# A nanobody against an OmpR/PhoB-type domain from Sulfobacillus

The surface covered by this nanobody ran across two helical stretches, the loop between them and the edges of nearby strands. It belonged to an OmpR/PhoB-type domain-containing protein from Sulfobacillus. Every structure and binding outcome described here was computed, and none was measured.

Target sequence: MIRGLQLRERIIVDPQQQGIWRAHHFVPLPIRTYRILACCLDHPHQILPDSLLLRVGWPEDIRTPADLFPQIHRIRQAIESDPRHPRLLVTRREAGYLLQVTPVVVEFDPLPPSAWSS

Starting nanobody: QVQLQESGGGLVQAGGSLRLSCKASGIILSTYYNTWYRQAPGKERELVALITSDGITFTVDSVKGRFTISRDNVQNTVYLEMNNLKPEDTAVYYCNAPRSLLRENYWGQGTQVTVSS

Predicted complex (target, then binder):
Amino acid sequence: MIRGLQLRERIIVDPQQQGIWRAHHFVPLPIRTYRILACCLDHPHQILPDSLLLRVGWPEDIRTPADLFPQIHRIRQAIESDPRHPRLLVTRREAGYLLQVTPVVVEFDPLPPSAWSS
Amino acid sequence: QVQLQESGGGLVQAGGSLRLSCKASGIILSTYYNTWYRQAPGKERELVALITSDGITFTVDSVKGRFTISRDNVQNTVYLEMNNLKPEDTAVYYCNAPRSLLRENYWGQGTQVTVSS
Repeated sequence: MIRGLQLRERIIVDPQQQGIWRAHHFVPLPIRTYRILACCLDHPHQILPDSLLLRVGWPEDIRTPADLFPQIHRIRQAIESDPRHPRLLVTRREAGYLLQVTPVVVEFDPLPPSAWSS
Repeated sequence: QVQLQESGGGLVQAGGSLRLSCKASGIILSTYYNTWYRQAPGKERELVALITSDGITFTVDSVKGRFTISRDNVQNTVYLEMNNLKPEDTAVYYCNAPRSLLRENYWGQGTQVTVSS
């Protein structure tokens, strides 16, 4: 059993492995992508400016807007049902990004169901 | 009994300075994000400054160069040093310490900052 943050049905953030469980499929995230996601997870329903997310992802002061978009895209590929029409991590035009779900702490077994029944 | 207690607010003339403090009890602030928010009358609460558990600091563009966030781990206190204050900085300032994986999101009661012209 591991502890995670559930964002929606069958989408669970795994902080131990720094990735996303989509049902029983694990999607690992690069460390910078996970740091940006982790900031959002601790500030649900708060608009987070691009400059904050860049600072969190690149604390060594190397940042451009071009670096942030691929990180947001990768997060959306992992957590959204349709990354082209995001419902969880949404853009607030000219203000930043908003995680519009409250993560729920869950404990779950990451093994596939067939492994559980054997 | 977790408490976040803000202090240091007050009335100040434009161009003046204030130092806000947020003293925590019942938690160790350095294991949380520590965030300052502000809310002016009739406006939504907005993020002002943030310090991460490993000490990375951030301030929003509207206060960059004027406000500085810092943390004293011995005193278990986070600070917001506010210089060259402007009337638009008038707001209630709130200290926040969230940690979603532990189901924790602590808020202080706020301290009023009023900047007169």

Residues are numbered sequentially along each chain, without an antibody scheme. In the starting model, the binder's CDR1 lay against target Cys39, Asp42 and His43, while CDR2 covered the helix bearing Ser51, Leu52 and Arg55. CDR3 stretched from target Asp42 toward Arg3, Leu5, Pro15 and Val105. Each step was made from the running best and compared with it.

## CDR1 and the far end of CDR3

The first step combined Y33F and L101S, and predicted binding was greatly reduced. Binder Tyr33 had rested against target Cys39, Asp42 and His43, and binder Leu101 against target Arg3, Leu5 and Pro15. The variant could not be placed reliably, and the loss could have come from the missing tyrosine hydroxyl, the missing leucine surface or both.

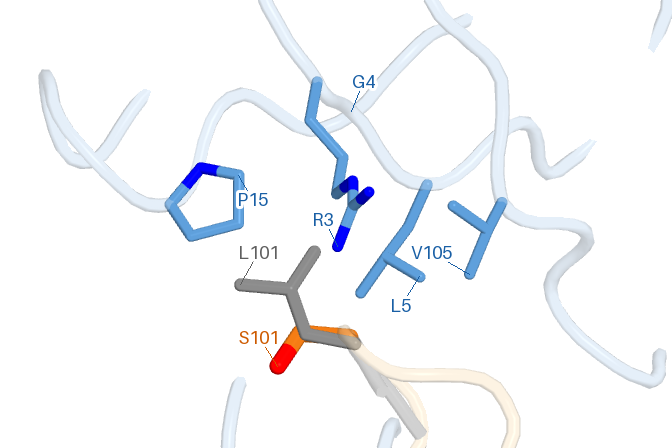
L101S beside target Arg3, Leu5, Pro15 and Val105, with the old side chain gray, the new one orange and target residues blue. Only one of the repeated predictions is pictured each time, with dashes for its possible hydrogen bonds; the text goes by what most predictions agree on, which may be fewer bonds.

R103G improved predicted binding and became the running best. Binder Arg103 had leaned on target Val105 and hydrogen-bonded to its backbone, whereas glycine only grazed it. Binder Leu101 also lost contact with target Leu5. Lost contacts hardly explained a gain, but glycine may have eased the loop's conformation or avoided the cost of immobilizing a long, charged side chain.

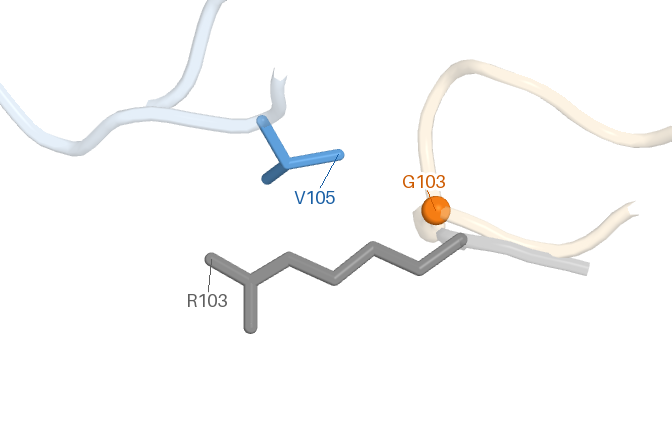
R103G next to target Val105.

Pairing Y33L with R99L sharply reduced predicted binding. The replacements removed the binder's ring from target Cys39, Asp42 and His43, along with an arginine at the fringe of Asp42. No dependable pose emerged, and neither replacement could be blamed alone.

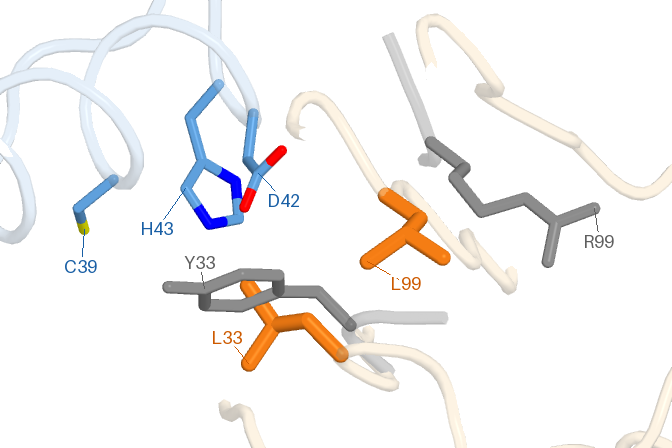
Y33L and R99L with target Cys39, Asp42 and His43.

With G103H, predicted binding was again greatly reduced. Glycine had scarcely met target Val105, and the histidine variant had no trustworthy placement. Perhaps the loop could not accommodate a ring there.

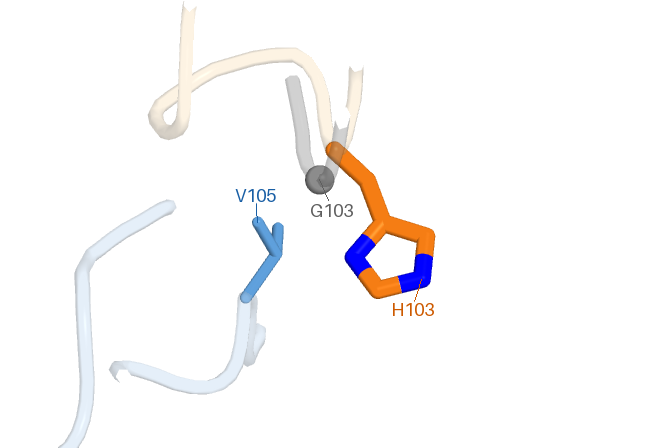
G103H beside target Val105.

## The CDR2 backbone

T57S left predicted binding essentially unchanged, so threonine stayed. Both binder residues hydrogen-bonded to target Arg55 through their backbone, which plausibly made threonine's extra methyl group dispensable.

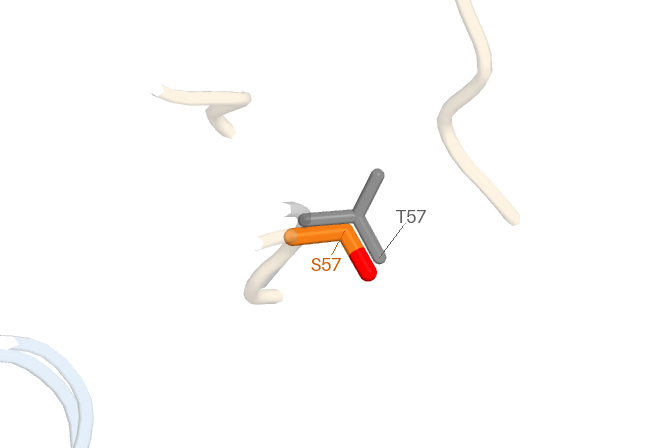
T57S, with no target residue near enough to be drawn.

## CDR3 between Asp42 and the target strands

The next step, G103L, reduced predicted binding. Unlike glycine, leucine packed against target Val105, and binder Leu101 regained target Leu5, yet the added contact did not pay. Glycine had now outperformed arginine, histidine and leucine, suggesting that small size or backbone freedom mattered more here than reaching the strand.

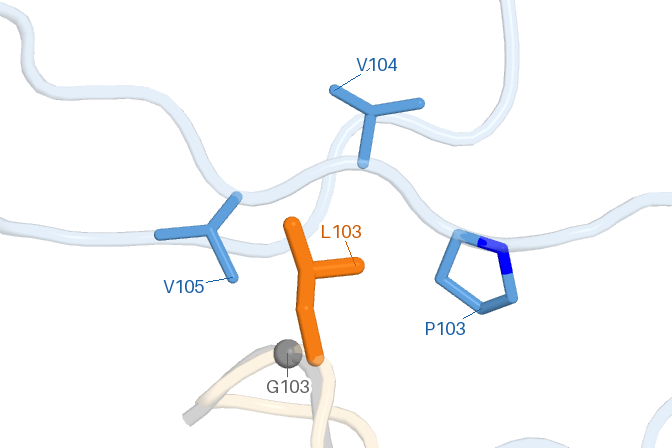
G103L alongside target Pro103, Val104 and Val105.

Predicted binding improved with R99N, which joined R103G in the running best. Asparagine, like arginine, only brushed target Asp42, while binder Leu101 returned to target Leu5. The shorter, neutral residue may have helped CDR3 settle, although the previous step had shown that recovering Leu5 was not sufficient.

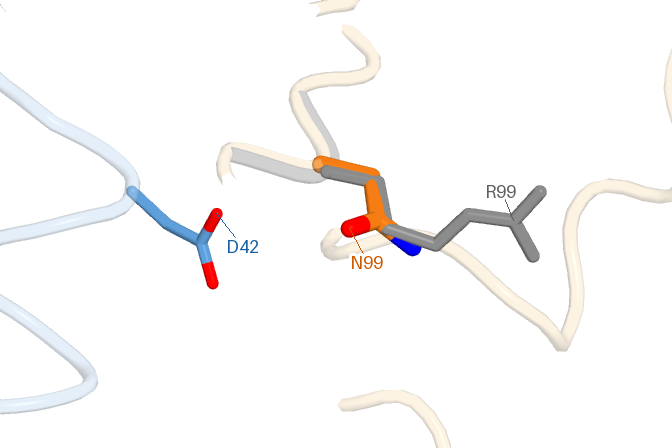
R99N near target Asp42.

After L101F, predicted binding was about the same, and leucine was retained. Phenylalanine preserved the backbone hydrogen bond to target Arg3 and the contact with Pro15, but packed against Arg3 instead of Leu5. Elsewhere, binder Leu47 reached target Gln46, and binder Ser100 lost its packing against target Asp42. These exchanges apparently balanced out.

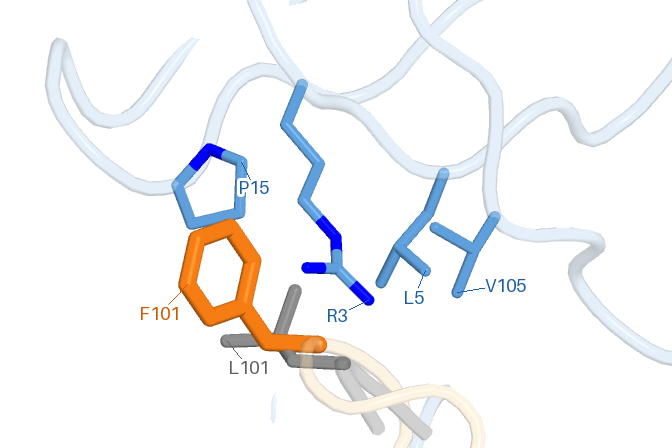
L101F among target Arg3, Leu5, Pro15 and Val105.

## Around target Asp42 and His43

Y33V improved predicted binding and was carried forward. Where tyrosine had covered target Cys39, Asp42 and His43, valine made only glancing contact with the last two. Target His43 switched its hydrogen bond from binder Thr35 to binder Tyr37, with Thr35 now packing against it. Binder Ser100 gained packing against target Leu41, while binder Ile56 lost target Arg55 and Pro59. Removing the ring may have let the nanobody seat itself better around His43.

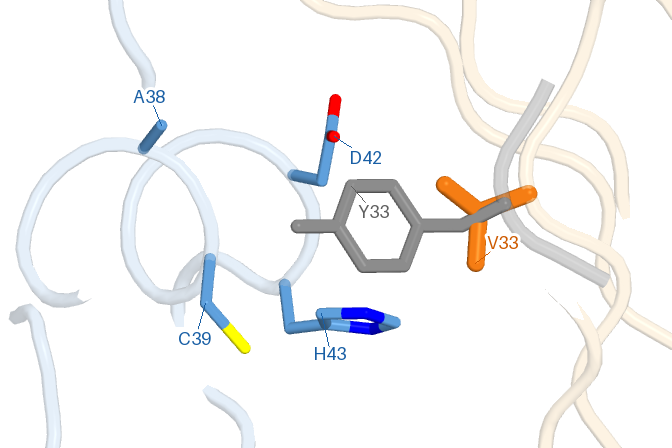
Y33V facing target Ala38, Cys39, Asp42 and His43.

P98Y reduced predicted binding by a wide margin. Binder Pro98 had sat against target Asp42, and tyrosine kept that contact while adding Pro44. Proline restricts the backbone, so the replacement may have cost CDR3 its shape, or the ring may have crowded the site.

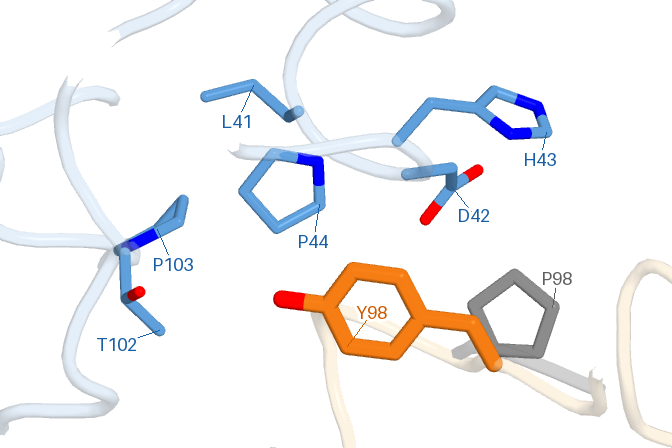
P98Y with target Leu41, Asp42, His43, Pro44, Thr102 and Pro103.

## The patch at target Pro15

When N96E and L101K were made together, predicted binding was greatly reduced. Binder Asn96 had lain at the margin of target His43, while Leu101 had touched target Pro15 and made a backbone hydrogen bond to Arg3. The variant gave no reliable pose. Lysine would seem ill suited to a nonpolar patch beside an arginine, but its effect could not be separated from the glutamate's.

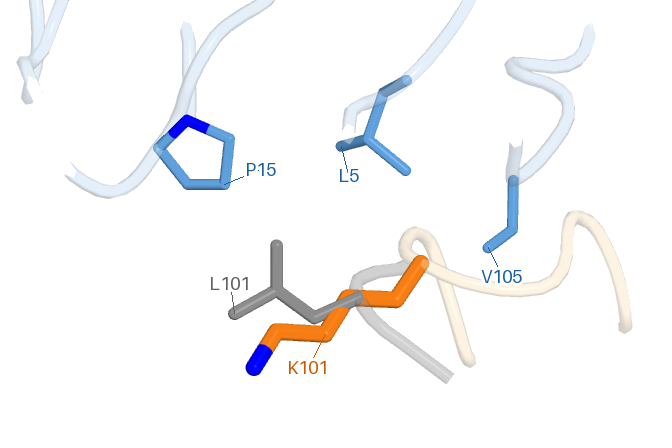
L101K, laid onto the earlier design's pose, near target Leu5, Pro15 and Val105.

L101F was tried again, now in the design carrying Val33, and this time predicted binding was reduced. The ring still met target Pro15, but the backbone hydrogen bond to target Arg3 passed from binder residue 101 to Leu102. That suggested a shift of the loop, and that tolerance for the ring depended on the rest of the interface.

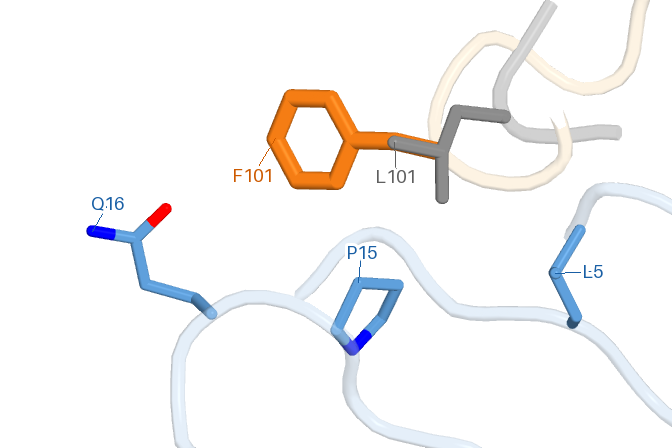
L101F beside target Leu5, Pro15 and Gln16.

Together, F58Y and L101Y reduced predicted binding. Binder Tyr58 kept phenylalanine's contacts with target Ser51, Leu52 and Arg55 and added a hydrogen bond to Ser51. Binder Tyr101 stayed on target Pro15 and bonded to Gln16, while binder Ile56 regained target Arg55 and Pro59. However, the bond to target Arg3 again moved to binder Leu102. The new hydrogen bonds may not have repaid a displaced loop or the cost of stripping water from the hydroxyls.

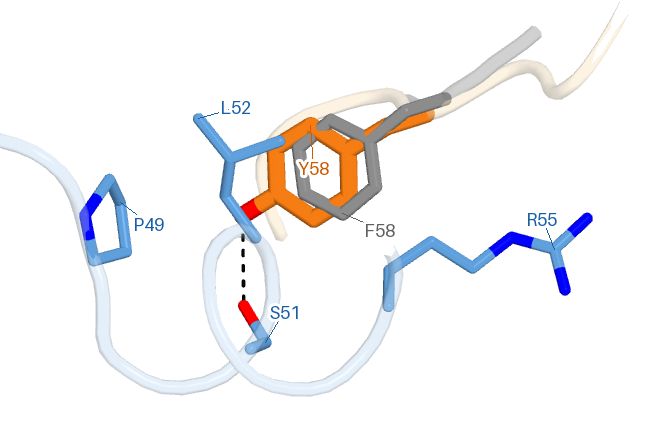
F58Y against target Pro49, Ser51, Leu52 and Arg55.

## Across the two helical stretches

Predicted binding was strongly reduced by N99K with S100W. Binder Ser100 had packed against target Leu41 and Asp42, holding Asp42 through both backbone and side-chain hydrogen bonds. Tryptophan spread onto target Pro44 and Thr102 but replaced that arrangement with a bond to the Asp42 backbone. Binder residue 99 remained peripheral, and Ile56 regained target Arg55. Losing serine's fit to the aspartate seemed the likelier cause, though it was not tested alone.

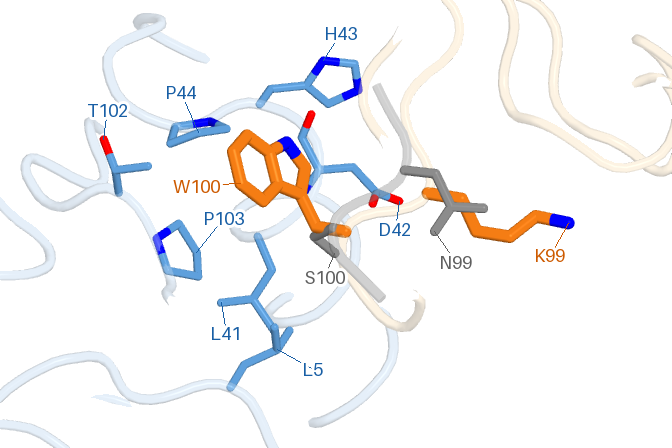
S100W and N99K near target Leu41, Asp42, His43, Pro44 and Thr102.

The combination of L50T and T57L improved predicted binding and became the running best. Binder residue 50 still touched target Leu52, and residue 57 kept its backbone bond to target Arg55. The gains appeared elsewhere, as binder Val33 closed onto target Asp42 and binder Ile56 onto target Arg55. A small reseating was plausible, but neither replacement could take the credit alone.

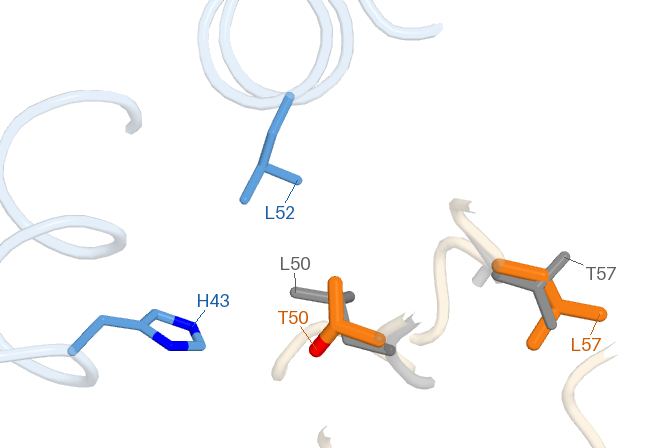
L50T and T57L with target His43 and Leu52.

V33F with L101A left predicted binding much reduced. Binder Phe33 extended beyond valine's contact with target Asp42 to Cys39 and His43, as the original tyrosine had, and the His43 hydrogen bond reverted from binder Tyr37 to Thr35. Binder Ala101 kept target Pro15 but lost Leu5. Binder Thr50 and Trp107 also parted from target Leu52 and Gln46, respectively. The ring may have undone the earlier seating while alanine left its patch underfilled.

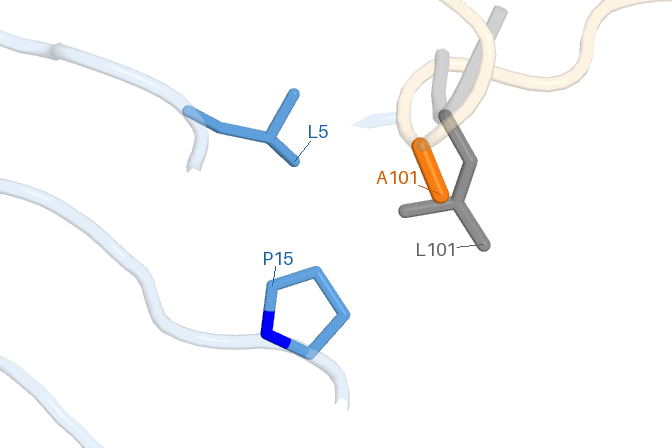
L101A beside target Leu5 and Pro15.

## The whole interface

The best design overall carried Y33V, L50T, T57L, R99N and R103G. Its predicted binding was greatly improved over the start, and its interface was modelled with confidence.

Final nanobody: QVQLQESGGGLVQAGGSLRLSCKASGIILSTYVNTWYRQAPGKERELVATITSDGILFTVDSVKGRFTISRDNVQNTVYLEMNNLKPEDTAVYYCNAPNSLLGENYWGQGTQVTVSS

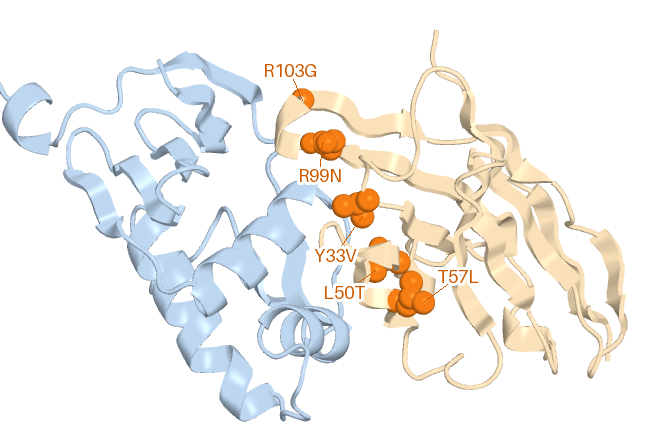
The whole final complex, with the target pale blue, the binder pale orange and side chains that differ from the start as orange spheres.

The predictions favored a compact fit around target Asp42 and His43: a small hydrogen-bonding serine at binder position 100, proline at 98, valine over tyrosine at 33 and asparagine over arginine at 99. On target Leu5 and Pro15, nothing tried surpassed the medium-sized, nonpolar Leu101, and at binder position 103 glycine was preferred.

Along the other helical stretch, the binder's aromatic Phe58 covered target Pro49, Ser51, Leu52 and Arg55, supported by Thr50, Ile56 and the backbone of residue 57. The framework also took part, though it was never varied: Tyr37 bonded to target His43, Tyr37 and Trp107 lay against target Gln46, and Glu44 formed a salt bridge with target Arg92.

The predictions disfavored a large ring at binder position 98 and bulky side chains at 103. On the weaker evidence of paired replacements, they also argued against tryptophan at 100 and small or charged residues at 101. On this surface they favored side chains that fitted over ones that simply made more contacts.